# Fitting a minibinder to the strands of a pseudouridine synthase

An exposed stretch of β-strands poses an awkward chemical problem. Greasy side chains lie right beside charged and polar ones, so a binder has to cover the former while giving the latter either a partner or access to water. The site considered here is such a surface, on ribosomal large subunit pseudouridine synthase C from Chlamydiota.

All structures and binding effects below are model predictions, and experiments might show something different.

Target sequence: MQIIFSDNHVLVVMKPAGLSTQPHYPIKDNLTDLAKAWVKKEYKKPGEVYLECIHRLDKPVSGLVLFARTSKALTRLQQSMREKQMSKTYFAWVETSENLKTLKQLEHTLTHVNHRAKIVKSNHIQGKLAQLEYSIIAEKGDFSLVKIKLHTGRYHQIRVQFSAIGSPVLGDVKYGSKKHLPKQKIALHHACMSFPHPITQEVIACEGMLSDWQELF

Starting minibinder: MSRRERFQEALQSAENIAEYRFLLNLARLRDAPPGFRERLRELYAGASPAERRRFEEEREEVRRIF

Co-folded model of the target and the binder:
Amino acid sequence: MQIIFSDNHVLVVMKPAGLSTQPHYPIKDNLTDLAKAWVKKEYKKPGEVYLECIHRLDKPVSGLVLFARTSKALTRLQQSMREKQMSKTYFAWVETSENLKTLKQLEHTLTHVNHRAKIVKSNHIQGKLAQLEYSIIAEKGDFSLVKIKLHTGRYHQIRVQFSAIGSPVLGDVKYGSKKHLPKQKIALHHACMSFPHPITQEVIACEGMLSDWQELF
Amino acid sequence: MSRRERFQEALQSAENIAEYRFLLNLARLRDAPPGFRERLRELYAGASPAERRRFEEEREEVRRIF
């Protein structure tokens, strides 16, 4: 397990694709339990370890996950997220399309039903606004590498929004990709984040290595 | 400088480093995408001294592997 940042209050780790962020019975393998085991060993904790994620990544997605090591840190980090003081940047390989080359920002209204995000009309009662912006930074074959800055964090937001413009994430068969990837992963990586430290208020900015995508090419 | 401005600057630097690392890793592939080397040069040319030191560390790590 790769540790990106660690102190007494916060922990940032790299989640591999194919690992759940939190426990899901009966499957025991998850990032949170691995991170608790690491904290227990590293800090020589005699009892149970408090560790709560601030956000989650989908099982097939890789990248940075932020944990709070205390309840005080959790409360403050959650408040920072609500106040939009936390920023996140993703990289993804997506299928190239004319819409991808034309648009720079995506805005949709999404619902979440039965483990799937769906695009709905803007006046839908259960609809929630989803916004992101992106730029294309490389191309290979029928695919484009995009750098994505989220303005909202809706369920499966990146996956459904890019699918809707004809540019599904590589490996994301659930949302229209033409190809599977090994271990049911998708080419979507949470590469960068920034947030205020819950105690000192200093800016923490983290980045993590883009791995596993080399296997696609 | 405001808190928001500090967050944006820190995030931008992290994004530059992540993009540089990703493109370096692509250079390890036999079928490297067209134009990636030009993008690496652009990132380096526009980088701060601190970012350039990080970029140089990343290049040296790639050299040791190859």

The binder has 66 residues, and every residue mentioned with a higher number belongs to the target. In the starting design, helix 1 lies along the strands. Its Phe7 sits against the target's Phe195, Pro196 and Val203, its Glu15 and Glu19 meet target lysines, and its Phe22 reaches the target's Leu145 and Trp213.

## 1. Leu11 and Ile17

With isoleucine in place of Leu11 and valine in place of Ile17, predicted binding is much weaker than for the starting design. Both sit on helix 1, where Leu11 rests against the target's Ser87, Cys192 and Met193, and Ile17 against Glu207. The variant cannot be placed reliably on the target. Branching nearer the backbone at 11 or a shorter chain at 17 could spoil the fit, but the effects cannot be separated.

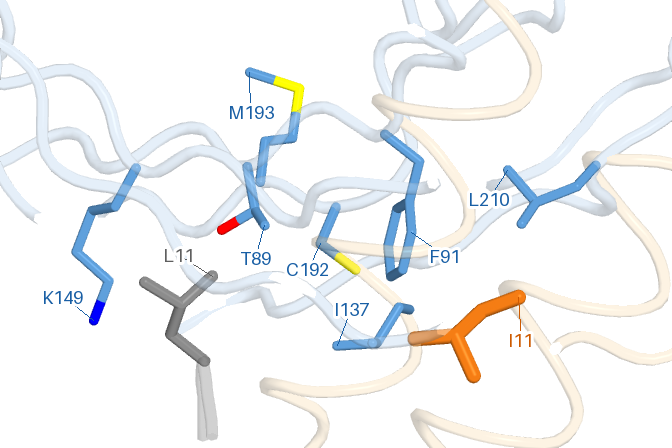
Isoleucine (orange) in place of Leu11 (gray), overlaid on the earlier pose, with target residues including Thr89, Cys192 and Met193 in blue. In every panel, a dashed line is a polar contact in that particular model; the text follows the consensus of the predictions, so the two can differ.

## 2. Phe7 and Phe22

Leucine in place of Phe7, together with tyrosine in place of Phe22, is predicted to boost binding. Leu7 keeps the ring's contacts with the target's Gln85, Phe195, Pro196 and Val203, and adds packing and a backbone hydrogen bond with Ser194. Tyr22 still meets Leu145 and Trp213, now touches Phe91 and Met209, and hydrogen bonds to Trp93.

Tyrosine plausibly suits this spot because it offers a ring to the nonpolar residues and a hydroxyl to the tryptophan, although either substitution could account for the gain. Both carry forward in the best design so far.

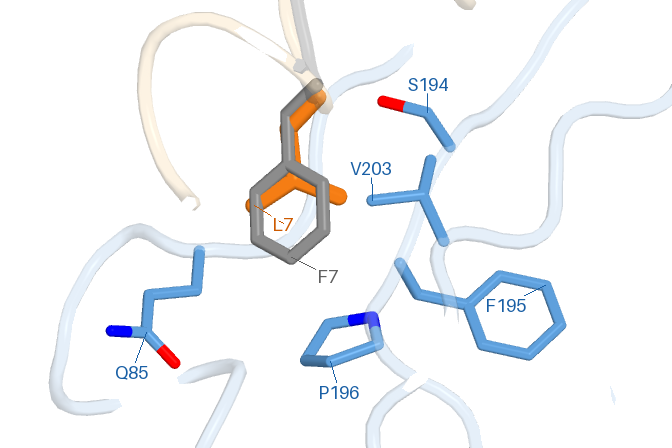
Leucine in place of Phe7, beside the target's Gln85, Ser194, Phe195, Pro196 and Val203.

## 3. Gln8 and Arg54

The calculation strongly disfavors isoleucine in place of Gln8 combined with methionine in place of Arg54. Gln8 has no lasting contact with the target, whereas Arg54, on helix 3, forms a salt bridge with the target's Glu207. Losing that charge pair is the likelier explanation, though there is no dependable model of the new complex to check it against.

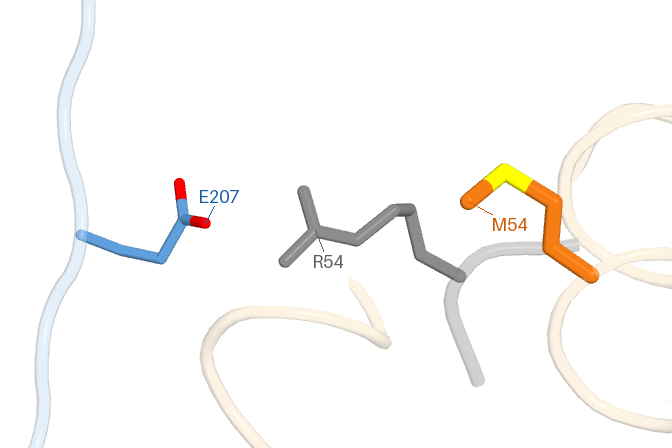
Methionine in place of Arg54, superimposed on the earlier pose near the target's Glu207.

## 4. Arg4 and Leu26

A variant with tyrosine in place of Arg4 and phenylalanine in place of Leu26 is expected to be a much weaker binder. At this stage Arg4 has no regular partner on the target, while Leu26 leans on the target's Trp93. A rigid ring may be too bulky at 26, but the variant's placement is uncertain and the contacts do not settle the cause.

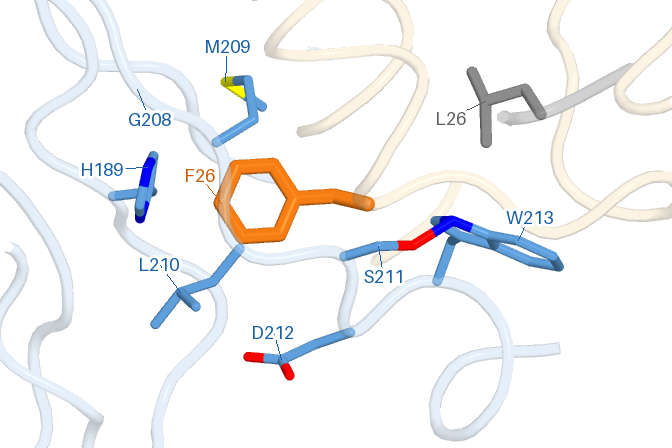
Phenylalanine in place of Leu26, overlaid on the earlier pose, with the target's His189, Met209, Ser211 and Trp213.

## 5. Arg3 and Ala10

Histidine in place of Arg3 and leucine in place of Ala10 make a poorer predicted binder. Near the start of helix 1, Arg3 hydrogen bonds to the target's Gln85 and Gln201, and the shorter histidine holds neither. Leu10 settles against Val203, which alanine only grazed, while the binder's Ala18 loses touch with Met209. The added packing apparently does not make up for the losses.

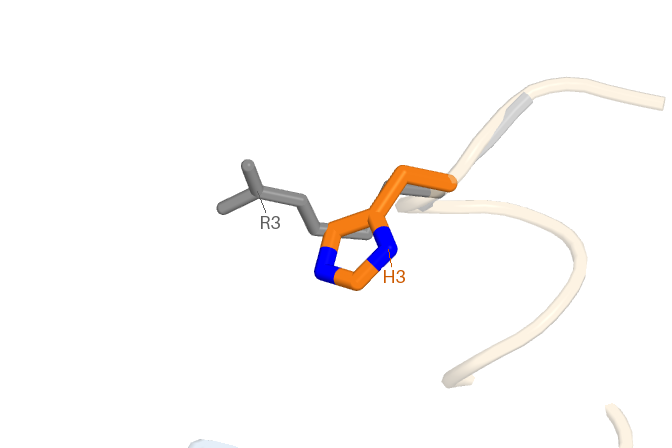
Histidine in place of Arg3, with the old binder overlaid on the new pose and no target residue near enough to draw.

## 6. Glu19 and Asn25

Predicted binding is far weaker with aspartate in place of Glu19 and methionine in place of Asn25. Glu19 lies across the target's Phe91 and Ile137 and pairs with Lys147, while Asn25 only brushes Ser211. Aspartate keeps the charge but has less reach and less nonpolar surface, which may matter here. With two substitutions and no trustworthy pose, that remains a guess.

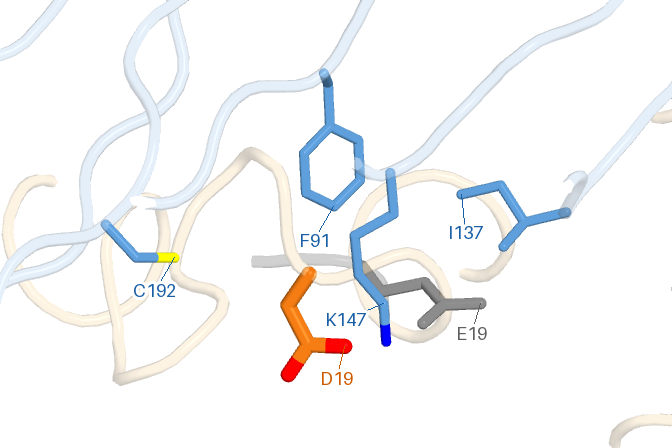
Aspartate in place of Glu19, set onto the earlier pose beside the target's Phe91, Ile137 and Lys147.

## 7. Tryptophan at position 7

On its own, tryptophan in place of Leu7 is predicted to diminish binding. The indole still touches the target's Gln85, Pro196 and Val203, but gives up the packing on Ser194 and Phe195 and the backbone hydrogen bond. The binder's Arg3 also loses its bond to Gln85. The large ring seems unable to nestle against the strand as leucine does.

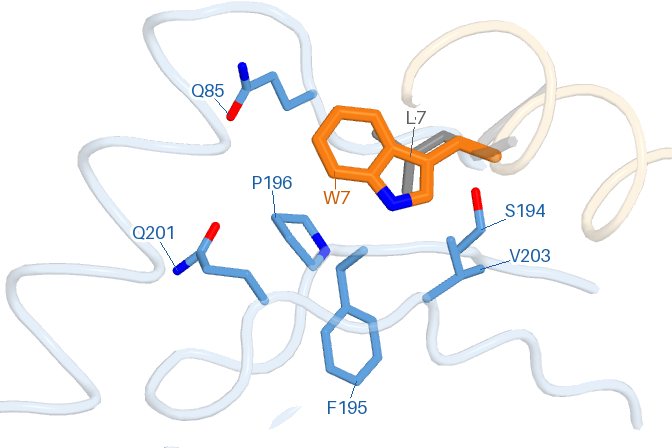
Tryptophan in place of Leu7, among the target's Gln85, Ser194, Phe195, Pro196 and Val203.

## 8. Isoleucine at position 7

Isoleucine in place of Leu7 is disfavored by the calculation. The backbone hydrogen bond to the target's Ser194 survives, but packing against Ser194 and Phe195 does not, and Arg3 again lets go of Gln85. New contacts from the binder's Arg4 to the Glu83 backbone and from Asn25 to Gln214 do not compensate. Since leucine and isoleucine are isomers, shape appears to matter here beyond size or greasiness.

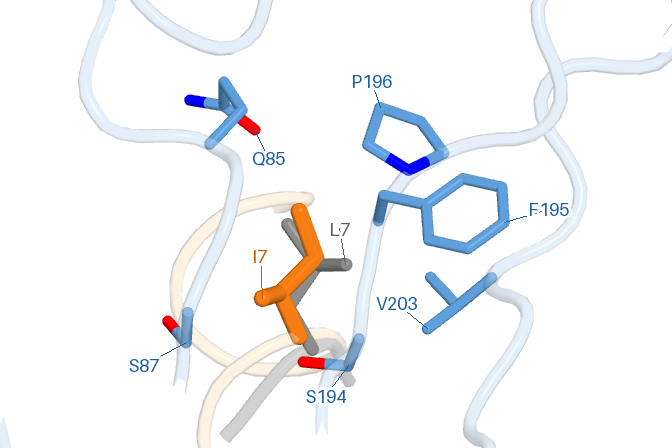
Isoleucine in place of Leu7, with the target's Gln85, Ser194, Phe195, Pro196 and Val203.

## 9. Leu7 and Leu26

Glutamate in place of Leu7, with valine in place of Leu26, gives a much poorer predicted binder. Of leucine's partners on the target, Glu7 retains only Val203. The binder's Leu11 also comes away from Cys192 and Met193, and Arg3 from Gln85. Val26 still meets Trp93, so suspicion falls mainly on putting a carboxylate against a largely nonpolar patch.

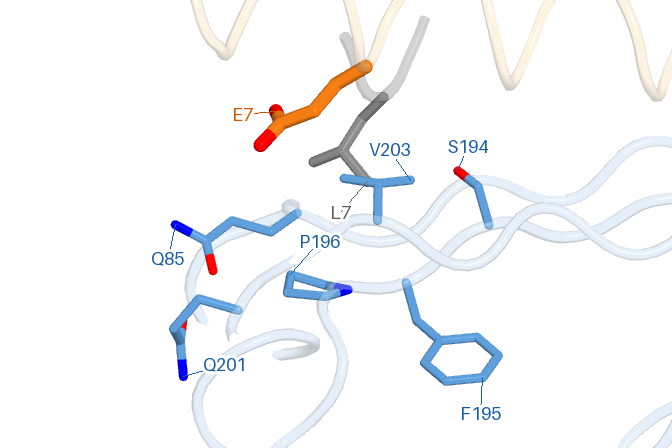
Glutamate in place of Leu7, shown with the target's Gln85, Phe195, Pro196 and Val203.

## 10. Asn25

With glutamine in place of Asn25, predicted binding is stronger. Asparagine, late in helix 1, only skimmed the target's Ser211. Glutamine rests against it and hydrogen bonds to Gln214, probably because the extra methylene carries the amide farther out. The binder's terminal Phe66 also gains contact with Gln214. This variant becomes the best design so far.

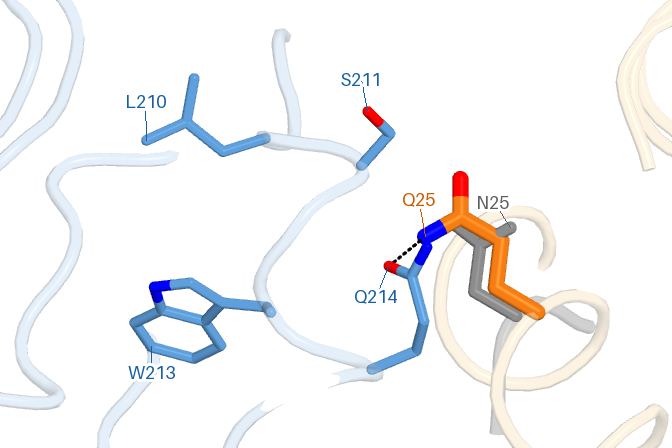
Glutamine in place of Asn25, near the target's Ser211, Trp213 and Gln214.

## 11. Arg39

Methionine in place of Arg39 is predicted to diminish binding sharply. Arg39, on helix 2, sits close to the target's Lys147, and methionine removes that meeting of positive charges while packing against Ile137. Those local changes look helpful and do not explain the result. The binder also adopts a different pose, so the arginine may help maintain the original arrangement.

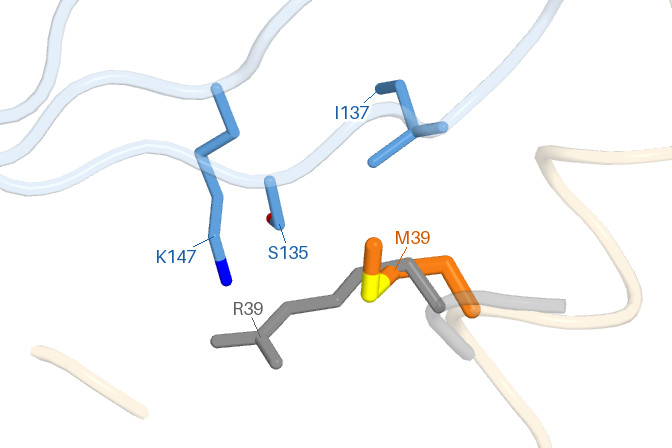
Methionine in place of Arg39, with the old binder overlaid on the new pose by the target's Ser135, Ile137 and Lys147.

## 12. Glu19 and Phe66

Isoleucine in place of Glu19 and tyrosine in place of Phe66 yield a better predicted binder. Ile19 gives up the salt bridge to the target's Lys147 but stays on Phe91 and Ile137, nonpolar neighbors that plausibly prefer a hydrocarbon. At the binder's C-terminus, Tyr66 trades packing on Ser211 and Gln214 for a hydrogen bond to Gln214.

Elsewhere, the binder's Pro33 meets Lys140, and Arg39 bonds to the Ile137 backbone and no longer crowds Lys147. Neither substitution can be credited alone, and both join the best design so far.

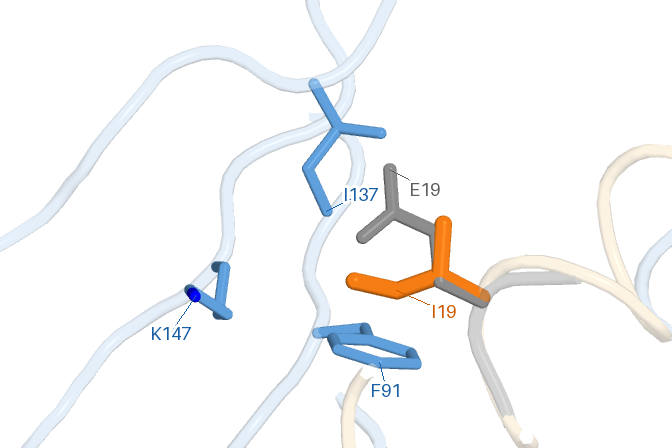
Isoleucine in place of Glu19, beside the target's Phe91, Ile137 and Lys147.

## 13. Arg6 and Tyr22

The variant carrying phenylalanine in place of Arg6 and valine in place of Tyr22 is expected to be a weaker binder. Phe6 makes fuller contact with the target's Val203 than arginine did. Val22 keeps Leu145 and Met209 but loses Trp213 and the hydrogen bond to Trp93. The binder's Leu26 now touches Trp93, while Arg4 loses a bond to the Lys84 backbone. Valine may simply be too small to do tyrosine's job.

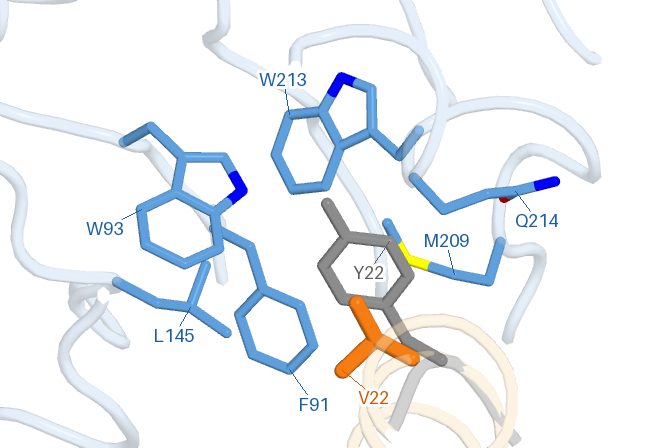
Valine in place of Tyr22, among the target's Trp93, Leu145, Met209 and Trp213.

## 14. Arg4 and Tyr22

Glutamate in place of Arg4, plus tryptophan in place of Tyr22, is heavily disfavored by the calculation. Position 4 switches its hydrogen bond from the target's Lys84 backbone to Gln85. Trp22 spreads over Phe91, His189, Ala191, Cys192, Met209 and Trp213 and bonds to the Gly208 backbone, but leaves Trp93 and Leu145. Broader contact need not mean a better fit: the relocated ring, the charge reversal or both could be responsible.

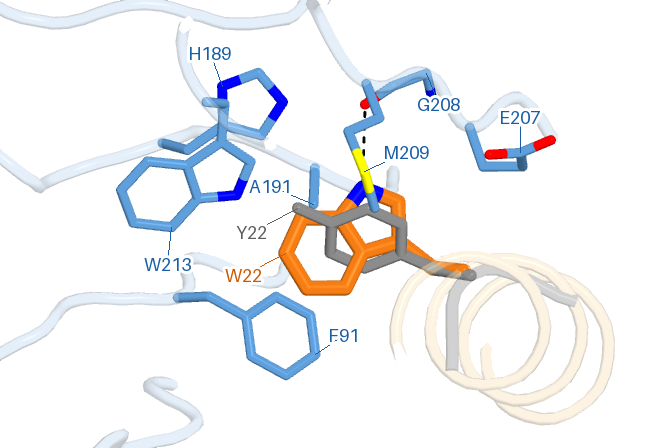
Tryptophan in place of Tyr22, with the old binder overlaid on the new pose near the target's Phe91, His189, Gly208 and Trp213.

## 15. Arg3 and Leu7

Predicted binding is weaker with histidine in place of Arg3 and phenylalanine in place of Leu7. His3 loses arginine's hydrogen bonds to the target's Gln85 and Gln201 and its contact with Pro196. Phe7 touches only Ser194 and Val203, without the backbone bond. The binder's Arg4 and Leu11 also slip from Lys84 and Cys192, respectively, suggesting that this whole end of helix 1 sits less snugly.

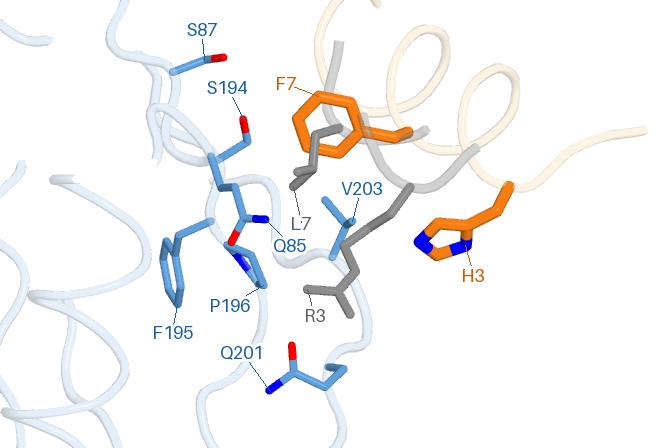
Phenylalanine in place of Leu7 and histidine in place of Arg3, with the target's Gln85, Ser194, Pro196, Gln201 and Val203.

## 16. Leu7 and Glu15

Combining phenylalanine in place of Leu7 with glutamine in place of Glu15 produces a far poorer predicted binder. Phe7 loses the target's Gln85 and Ser194, and the binder's Arg3 and Arg4 shed contacts too. Gln15 preserves glutamate's packing and hydrogen bonds to Thr89 and Lys147, but a neutral amide cannot form the salt bridges with Lys147 and Lys149. The drop is larger than in the previous Phe7 variant, hinting that this charge matters.

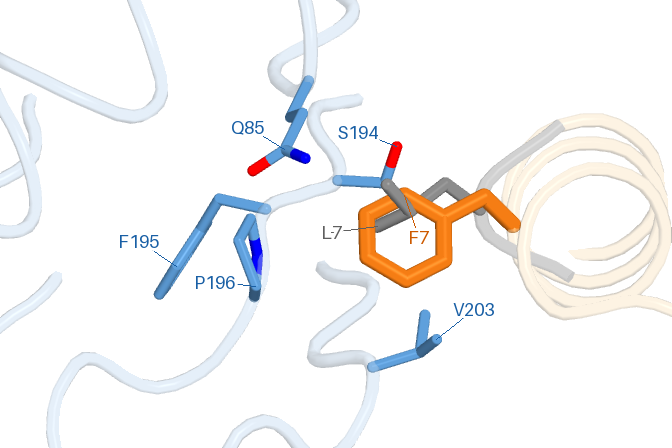
Phenylalanine in place of Leu7, next to the target's Gln85, Ser194, Phe195, Pro196 and Val203.

## 17. Glu15

Methionine in place of Glu15 is expected to make a much weaker binder. In the middle of helix 1, glutamate hydrogen bonds to the target's Thr89, lies against Cys192, and pairs with Lys147 and Lys149. Methionine has a similar reach but no carboxylate, and no reliable bound arrangement emerges. As a lone substitution, it supports the inference that this lysine-lined spot needs a negative charge.

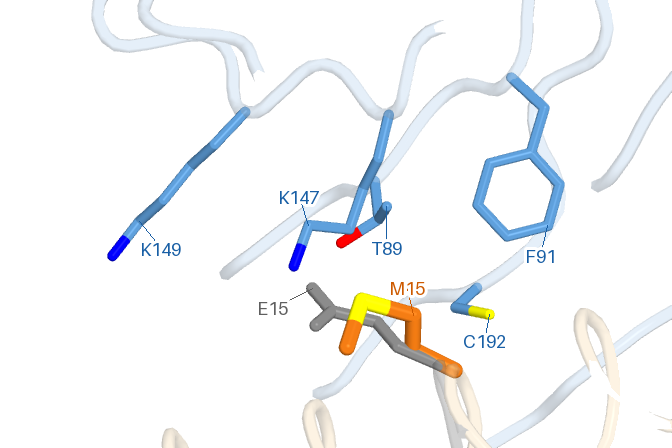
Methionine in place of Glu15, superimposed on the earlier pose by the target's Thr89, Lys147, Lys149 and Cys192.

## 18. Ala18 and Arg21

Arginine in place of Ala18, with lysine in place of Arg21, is predicted to diminish binding greatly. Ala18 sits against the target's Phe91 and Glu207, whereas Arg21 has no persistent target contact in the best design so far. A long arginine probably cannot fit where a methyl group sat, though the pose is unresolved and a role for Lys21 cannot be excluded.

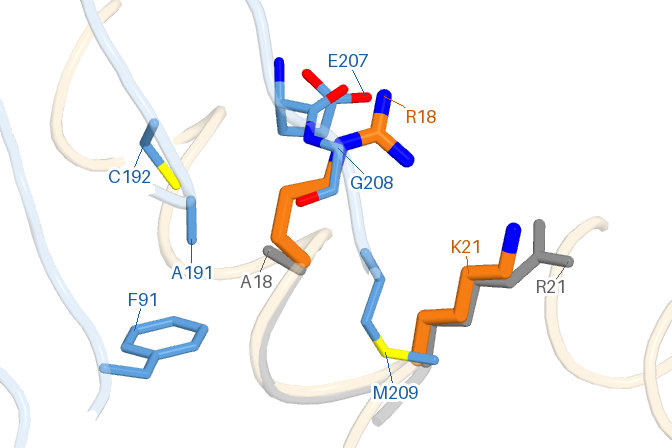
Arginine in place of Ala18 and lysine in place of Arg21, overlaid on the earlier pose near the target's Phe91, Glu207 and Met209.

## What this target wants from a binder

The best design overall is variant 12, which differs from the start by Leu7, Ile19, Tyr22, Gln25 and Tyr66. Its predicted binding is much stronger than the starting design's, and its interface is modelled with confidence.

Final sequence: MSRRERLQEALQSAENIAIYRYLLQLARLRDAPPGFRERLRELYAGASPAERRRFEEEREEVRRIY

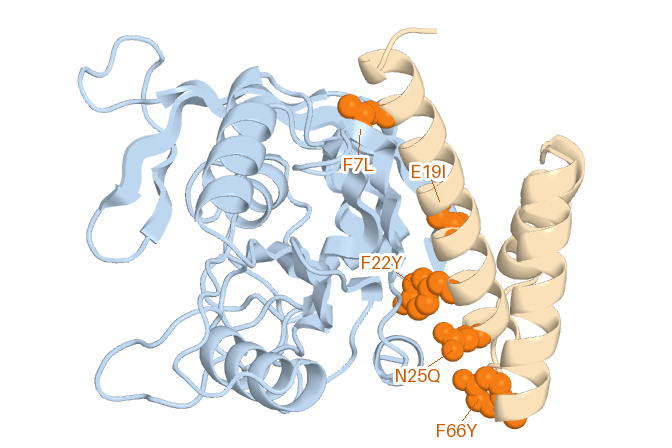
The final complex, with the target in pale blue, the binder in pale orange and the side chains that differ from the start as orange spheres.

The predictions favor an interface carried by helix 1, with the clearest evidence at binder positions 7 and 15. Leucine at 7 fits the target's patch around Ser194, Phe195 and Val203, and glutamate at 15 complements Thr89, Lys147 and Lys149. Paired substitutions also point to arginine at 3, leucine at 11, a small residue at 18, a hydrophobic one at 19, and tyrosine at 22 to reach the target's Trp93 and Trp213.

Around this core, the calculation favors glutamine at 25, although its contacts do not persist in the final model, and arginine at 39, which ends up bonded to the target's Ile137 backbone. The binder's Arg54 and Tyr66 supply polar partners for Glu207 and Gln214.

The predictions argue against aromatic, β-branched or acidic side chains at 7, removing the charge at 15, and methionine at 39. Less directly, they also discourage bulk at 18 and swapping the tyrosine at 22 for either valine or tryptophan.